The target was a hemerythrin-like metal-binding protein from Thermoanaerobacteraceae, and the site was a largely helical surface bordered by loops. The binder was a 64-residue minibinder.

Target sequence: MIKWRQSLSVGIDVIDEEHKELFKRVNDVFDACMKQQGQEKIYEILGFLKEYTVKHFGDEEKLLEKYKYPELPQHKKLHEKFVNDIKEIEDDVKENGVSVSIITTLNRKLVDWLINHISKVDKKYGEYIKAHPID

Starting binder: GLARLRRKLRRLQRQQTRALARLARVNGDPRSSGAEIFRAFRRVLRLMPAVAETQLDVMDAEAQ

Predicted complex (target, then binder):
């Protein structure tokens, strides 16, 4: 299991809770693979991950728009790529089941990306918001 | 300390690379059993959280 830890906090409670849920949903994909659940079930779980990811990115982008975050356009592009990567994983599972390419992609595009995105990219906007209060 | 954590991360990453290569070979061989393929698969899956948690340990140590 990959666990959210306090050092990943961006300083915004709603966003931190959503990041915890993202880790949970990524772990659900790995748990399903480990338990040898069928490709239809794993495809369903990937769908839940994708739906929550879209919701979370929407919440995050609305927050950044409210604060007029200067790097929002670049941030949106990173989000769009990640959602497309999840969709590619979904399509591969639907067509080919759980394979070597899926495991490589899960590690690279879900785990490594999510950790690096939160710790390096999301923390930047957390610092910006703290430095630029609007209330 | 940090040097020890970085060595651990590199060691785990090498294990992950070897496990992925083995999975590819076993999966690509039509004579492999489903059990052999799944055993190779589980090894890759077990290494993923170990690598991720060690990566986080390195990042936390770098921040201190």
């Amino acid at each position: 299991m990959i666990k959210w830890r306090q050092s990943l906090s961006v300083g915004i409670d709603v966003i931190d809770e959503e990041h915890k849920e993202l880790f949970k949903r990524v772990n659900d994909v790995f748990d399903a693979c480990m338990k040898q659940q069928g490709q239809e079930k794993i495809y369903e779980i990937l769908g839940f991950l994708k739906e929550y990811t879209v919701k979370h990115f929407g919440d995050e982008e609305k927050l950044l728009e409210k604060y007029k975050y200067p790097e929002l356009p670049q941030h949106k592009k990173l989000h769009e790529k990640f959602v497309n990567d999840i969709k590619e994983i979904e399509d591969d599972v639907k067509e080919n089941g759980v394979s070597v390419s899926i495991i490589t992609t899960l590690n690279r595009k879900l785990v490594d990306w999510l950790i690096n995105h939160i710790s390096k990219v999301d923390k930047k906007y957390g610092e910006y918001i703290k430095a630029h209060p609007i209330d | 300390g940090l040097a020890r954590l970085r060595r651990k991360l590199r060691r785990l990453q090498r294990q992950q690379t070897r496990a992925l290569a083995r999975l590819a070979r076993v999966n690509g061989d039509p004579r492999s059993s489903g059990a052999e393929i799944f055993r190779a698969f589980r090894r890759v899956l077990r290494l993923m959280p170990a690598v991720a948690e060690t990566q986080l340990d390195v990042m936390d140590a770098e921040a201190q």

On the target, the site included the nonpolar M1, I2, F30, C33, M34, V100, I103 and I115, together with polar or charged residues such as R5, S7, T104 and N107. The binder's second helix made most of the starting contacts, while its first helix reached target V100 and N107.

Each trial altered the working design, meaning the best binder so far. All structures and shifts in binding were computed, and none was checked by experiment.

Trial 1 made the change R25→E, which, on this prediction, would make binding about the same. Neither side chain at this first-helix position kept in contact with the target, which probably explains why reversing the charge mattered so little. The starting binder remained the working design.

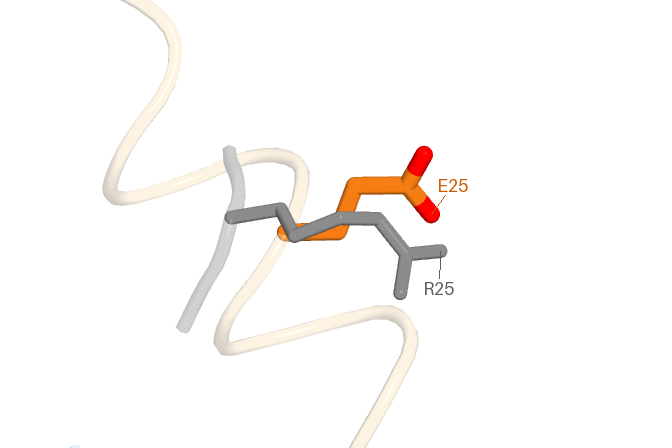
R25→E, with the old side chain gray and the new one orange; target residues, blue in close-ups, are too distant to appear here. Only one of the repeated predictions is pictured each time, with dashes for its possible hydrogen bonds; the text follows the consensus of the predictions, so the two can differ.

For the binder carrying A24→E and M48→F in trial 2, predicted association was on par with the working design. Position 24, in the first helix, only grazed target V100 with either residue. In the second helix, methionine had rested against target F30, I103 and N107, whereas phenylalanine met I2, F30 and V111. Binder N27 also lost its contact with target V100. The contacts gained and lost may have balanced, and neither change was kept.

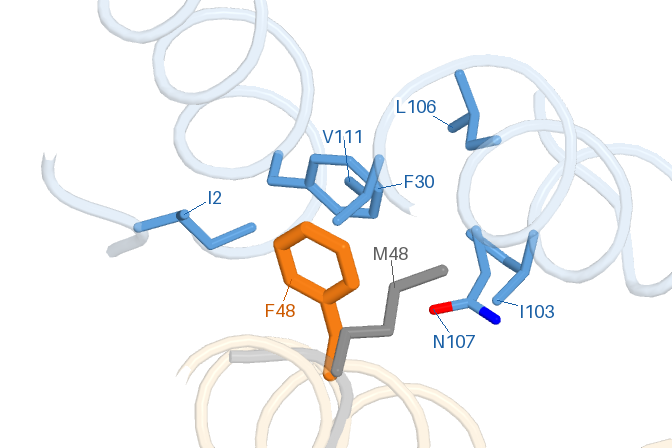
M48→F among target I2, F30, I103, N107 and V111.

Trial 3 combined R42→F and L45→V, and the pair was predicted to weaken the interaction. Both positions lay in the second helix. Phenylalanine preserved arginine's contact with target M34, but where leucine had reached target F30, C33, M34 and I103, valine reached only M34. The shorter side chain probably left this nonpolar patch underfilled. The pair was dropped.

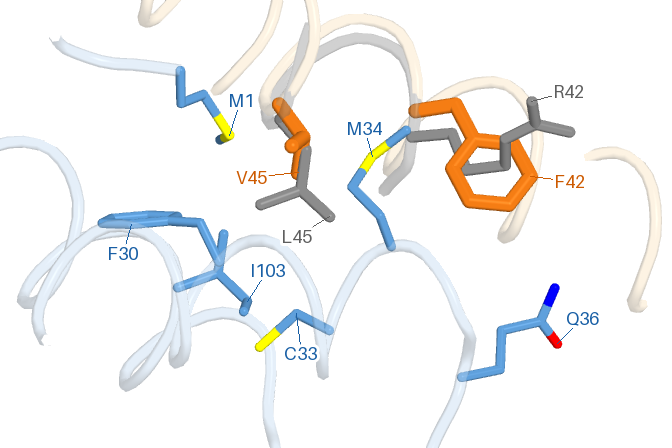
R42→F and L45→V beside target F30, C33, M34 and I103.

Trial 4 tested N27→D and S32→A, and the computed verdict was a gain. Aspartate in the first helix lay against target V100, as asparagine had, and loop position 32 made no lasting target contact before or after. The contacts did not explain the improvement. Both changes entered the working design.

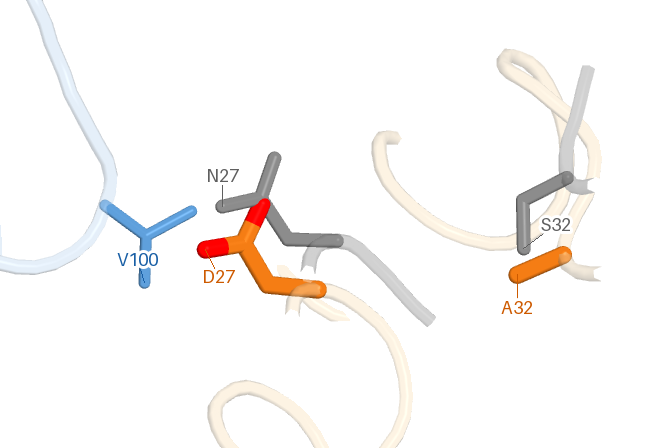
N27→D and S32→A, shown with target V100.

After F38→I and R42→A in trial 5, predicted binding was reduced. The phenylalanine ring had leaned on Q36 in a target loop, which isoleucine scarcely reached, and alanine gave up arginine's light contact with target M34. Shrinking both side chains plausibly loosened this end of the second helix. The working design stayed as it was.

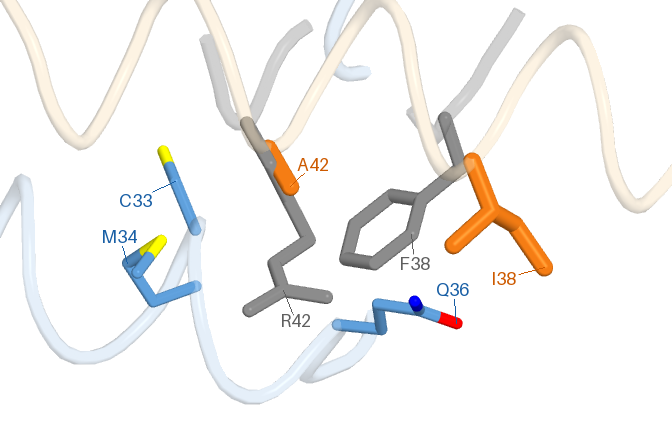
F38→I and R42→A near target C33, M34 and Q36.

Compared with the working design, the E53→W and D57→W variant of trial 6 ranked far lower for predicted binding. Both second-helix acids had formed salt bridges with target R5, and E53 had also hydrogen-bonded to the backbone of target K3. The variant could not be placed reliably on the target, so its new contacts were unknown. Bulky, uncharged tryptophan cannot form a salt bridge, a likely reason for the decline. Both changes were discarded.

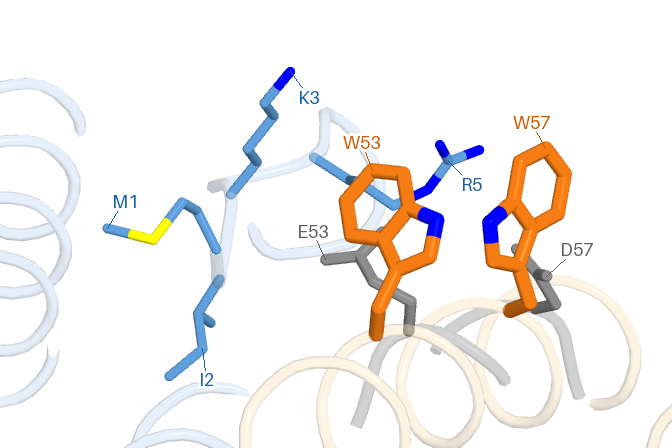
E53→W and D57→W with target M1, I2, K3 and R5.

Trial 7 introduced F38→V and A52→S, which were predicted to make binding much weaker. Valine retained only a trace of the contact with target Q36. Further along the second helix, alanine had sat against target I2, while serine merely skimmed I2, V111 and I115, nonpolar neighbors that probably offered little to a hydroxyl. Binder L45 also lost target C33, and binder E53 lost its hydrogen bond to target K3. Neither change was retained.

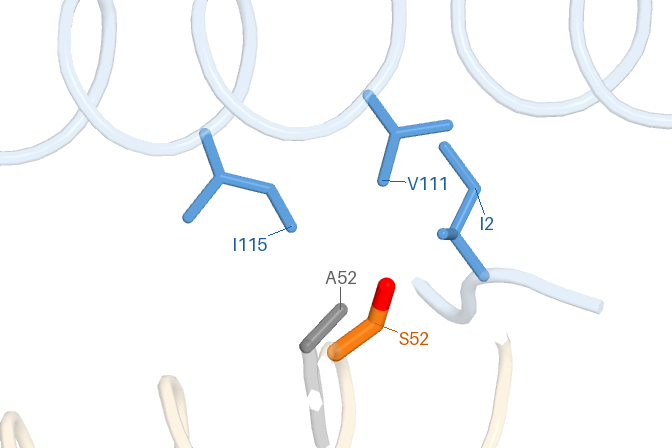
A52→S beside target I2, V111 and I115.

With R46→W and D57→Q in trial 8, modelled association was disfavored relative to the working design. Tryptophan at position 46, in the second helix, only brushed target M34, as arginine had. Neutral glutamine reduced the salt bridge with target R5 to a faint contact, which seemed the likelier cost. Elsewhere, binder D60 settled against target R5 and binder M59 left target I115. The variant was set aside.

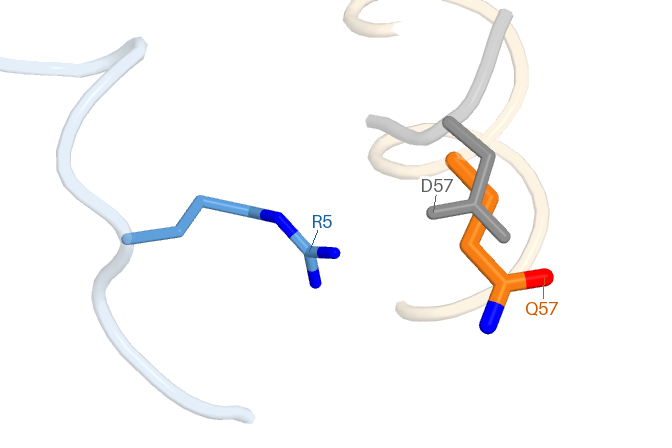
D57→Q next to target R5.

Trial 9 paired M48→F with P49→I, and together they strengthened the predicted interaction. Methionine had contacted target F30 and N107, whereas the ring now lay against T104, N107 and R108. Isoleucine kept proline's contact with target M1 and added I2, while binder M59 moved from target I115 to S119.

Replacing proline may also have steadied the second helix, since proline cannot donate a backbone hydrogen bond. M48→F had brought no predicted gain in trial 2, where it sat differently, but neither change was tested alone. Both were carried forward.

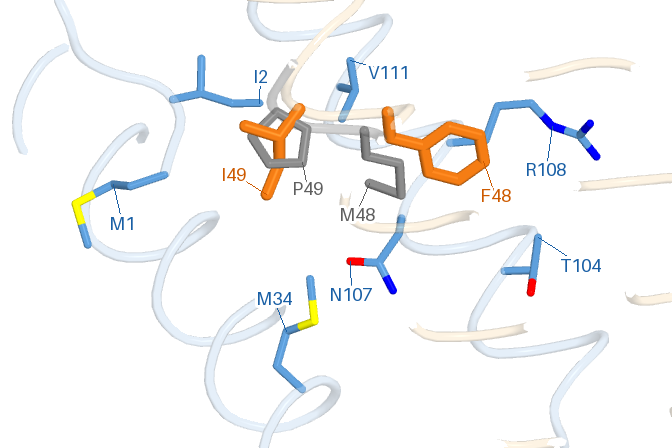
M48→F and P49→I with target M1, I2, T104, N107 and R108.

Trial 10 examined D27→G and R46→G, and the computed verdict was a loss. In the working design, aspartate rested on target V100 and arginine on target M34, and the glycines maintained neither contact. Glycine also tends to destabilize helices, so the cost could have come from lost packing, added flexibility or both. The changes were not kept.

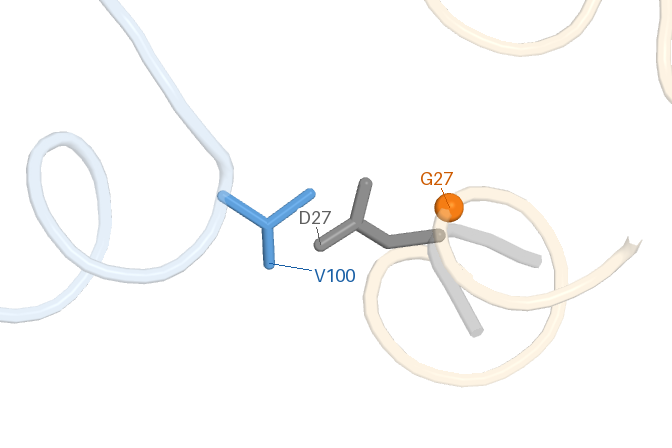
D27→G near target V100.

Following A21→K and I49→L in trial 11, expected binding fell. Position 21, in the first helix, had no persistent target contact with either residue. At position 49, leucine held on to target I2 but lost M1. Because leucine and isoleucine are the same size, this suggested that shape mattered there, although an effect of the lysine could not be excluded. The working design kept A21 and I49.

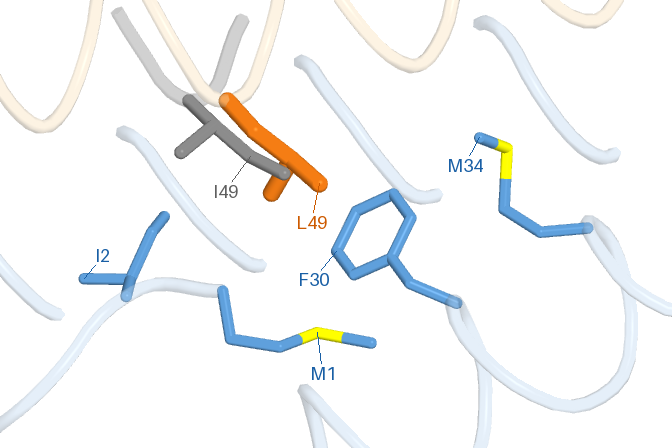
I49→L among target M1, I2, F30 and M34.

Set against the working design, the R42→K and Q55→E variant of trial 12 ranked higher for predicted binding. Lysine lay on target M34 as arginine had, and glutamate, further along the second helix, preserved glutamine's contact with target I115. Binder D27 no longer rested on target V100. With no new contact, the source of the gain was unclear. Both changes were adopted.

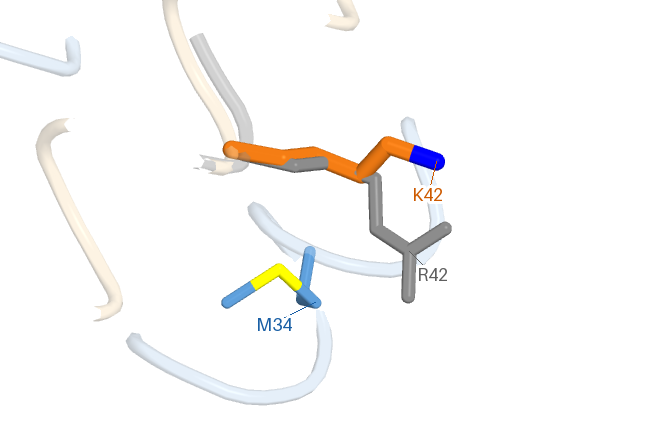
R42→K beside target M34.

Trial 13 made the changes F48→M and A52→K, which, by prediction, would leave binding far weaker. Methionine contacted target I103 and N107, giving up the ring's contacts with T104 and R108. Alanine had fitted against target I2 and I115, while lysine met I2 and V111 and formed a salt bridge with target D112.

Contacts also shifted at binder I37, F38, F41 and L45, with I37 and F41 both leaving target V100. The long lysine may have displaced the helix, and a new salt bridge was not enough to carry the pair. Both changes were rejected.

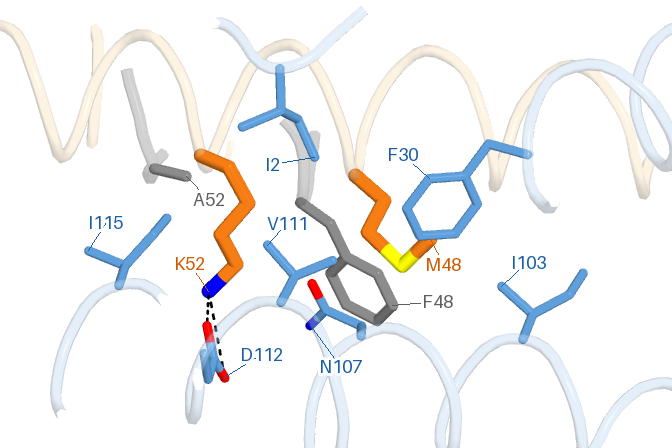
F48→M and A52→K with target I2, I103, N107, V111, D112 and I115.

For the binder bearing L23→S and L45→N in trial 14, computed association was strongly disfavored. In the first helix, serine kept leucine's contact with target V100 but lost T104. Asparagine at position 45 stayed against target F30 and M34 but lost N107. Among other shifts, binder I37 left target V100, and binder E55 approached the like-charged target D112. Putting polar groups against nonpolar surfaces probably cost them hydration with little return. Both leucines stayed.

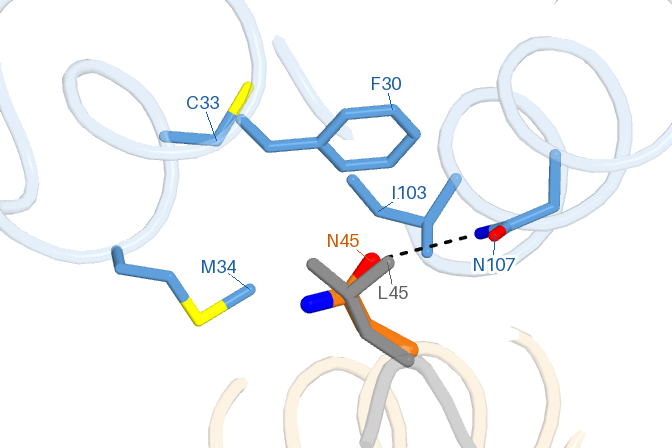
L45→N among target F30, C33, M34, I103 and N107.

Trial 15 joined L20→Y with D57→Q, a combination predicted to weaken the interaction greatly. Leucine in the first helix had hardly reached target T104 and R108, whereas tyrosine pressed against both and hydrogen-bonded to R108. Glutamine, however, again forfeited the salt bridge with target R5. Binder I37, F38 and F48 also lost target V100, M34 and T104, respectively, and binder E55 neared target D112. These costs apparently outweighed the new contacts, and the pair was dropped.

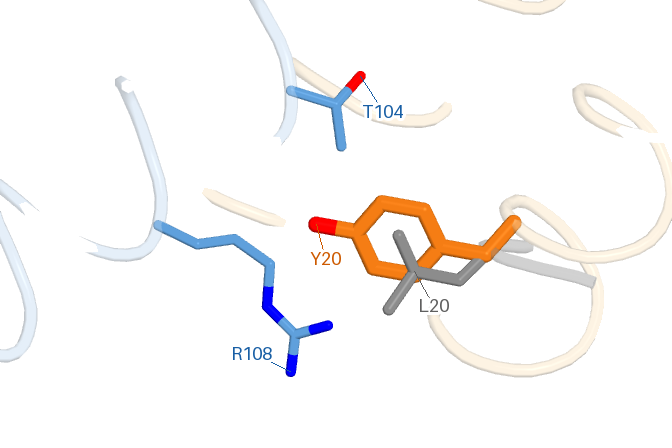
L20→Y beside target T104 and R108.

Trial 16 assessed L45→F alone, and the computed verdict was a loss. Phenylalanine retained leucine's contacts with target F30, M34 and N107 and added M1, but binder F41 parted from target C33. The larger ring may have disturbed this neighbor, one helical turn away. Together with the valine and asparagine variants, this suggested a preference for a nonpolar side chain of leucine's size. Leucine remained.

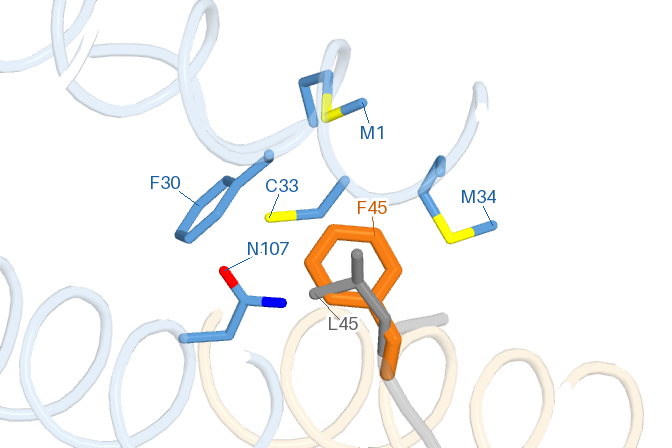
L45→F with target M1, F30, C33, M34 and N107.

After F41→Y in trial 17, predicted binding improved. This second-helix ring kept its contacts with target C33, V100, I103 and T104, and tyrosine added a hydrogen bond to target N107. As the only change, it could be credited with the gain, probably because its hydroxyl found a polar partner without sacrificing the packing. It joined the working design.

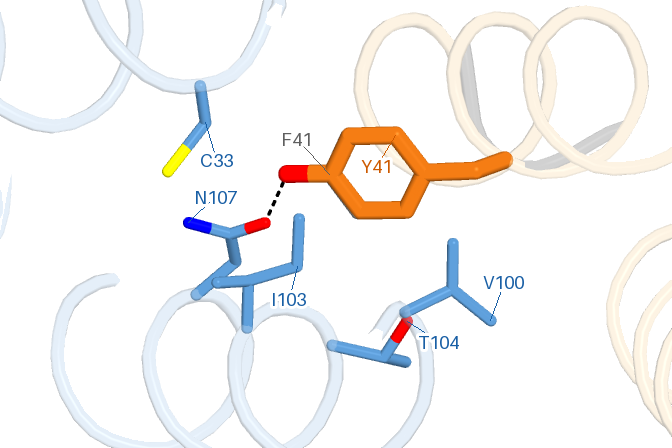
F41→Y among target C33, V100, I103, T104 and N107.

The best design overall thus carried N27→D, S32→A, F41→Y, R42→K, M48→F, P49→I and Q55→E. It ranked far above the starting binder for predicted binding, and its interface was modelled with confidence.

Final binder: GLARLRRKLRRLQRQQTRALARLARVDGDPRASGAEIFRAYKRVLRLFIAVAETELDVMDAEAQ

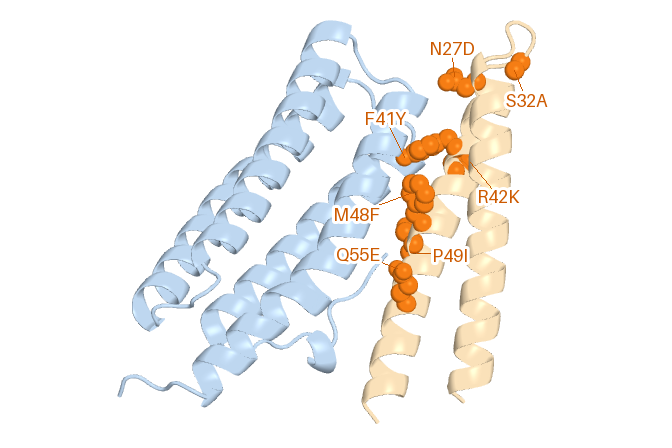
The whole final complex, with the target pale blue, the binder pale orange and the side chains that differ from the start as orange spheres.

Against this target, the predictions favored a binder whose second helix presented a closely fitted nonpolar face followed by a group of acids. Tyrosine suited binder position 41, where it combined packing with a hydrogen bond to target N107, and leucine suited position 45, over target F30 and M34. These preferences had the clearest support, from single changes.

Paired changes pointed to phenylalanine at binder positions 38 and 48, isoleucine at 49 against the target's N-terminus, a small alanine at 52, and leucine at 23 against target V100. Binder E53, D57 and D60 supplied negative charge around target R5, and every variant that removed D57 fared worse. Binder D27, A32, K42 and E55 arrived in favorable pairs, for reasons the contacts left open.

The predictions disfavored variants that removed acids facing target R5, shrank binder position 38, put serine or lysine at 52, replaced leucine at 45, or introduced glycines into the helices. New contacts did not ensure a predicted gain, particularly when existing packing was lost in exchange.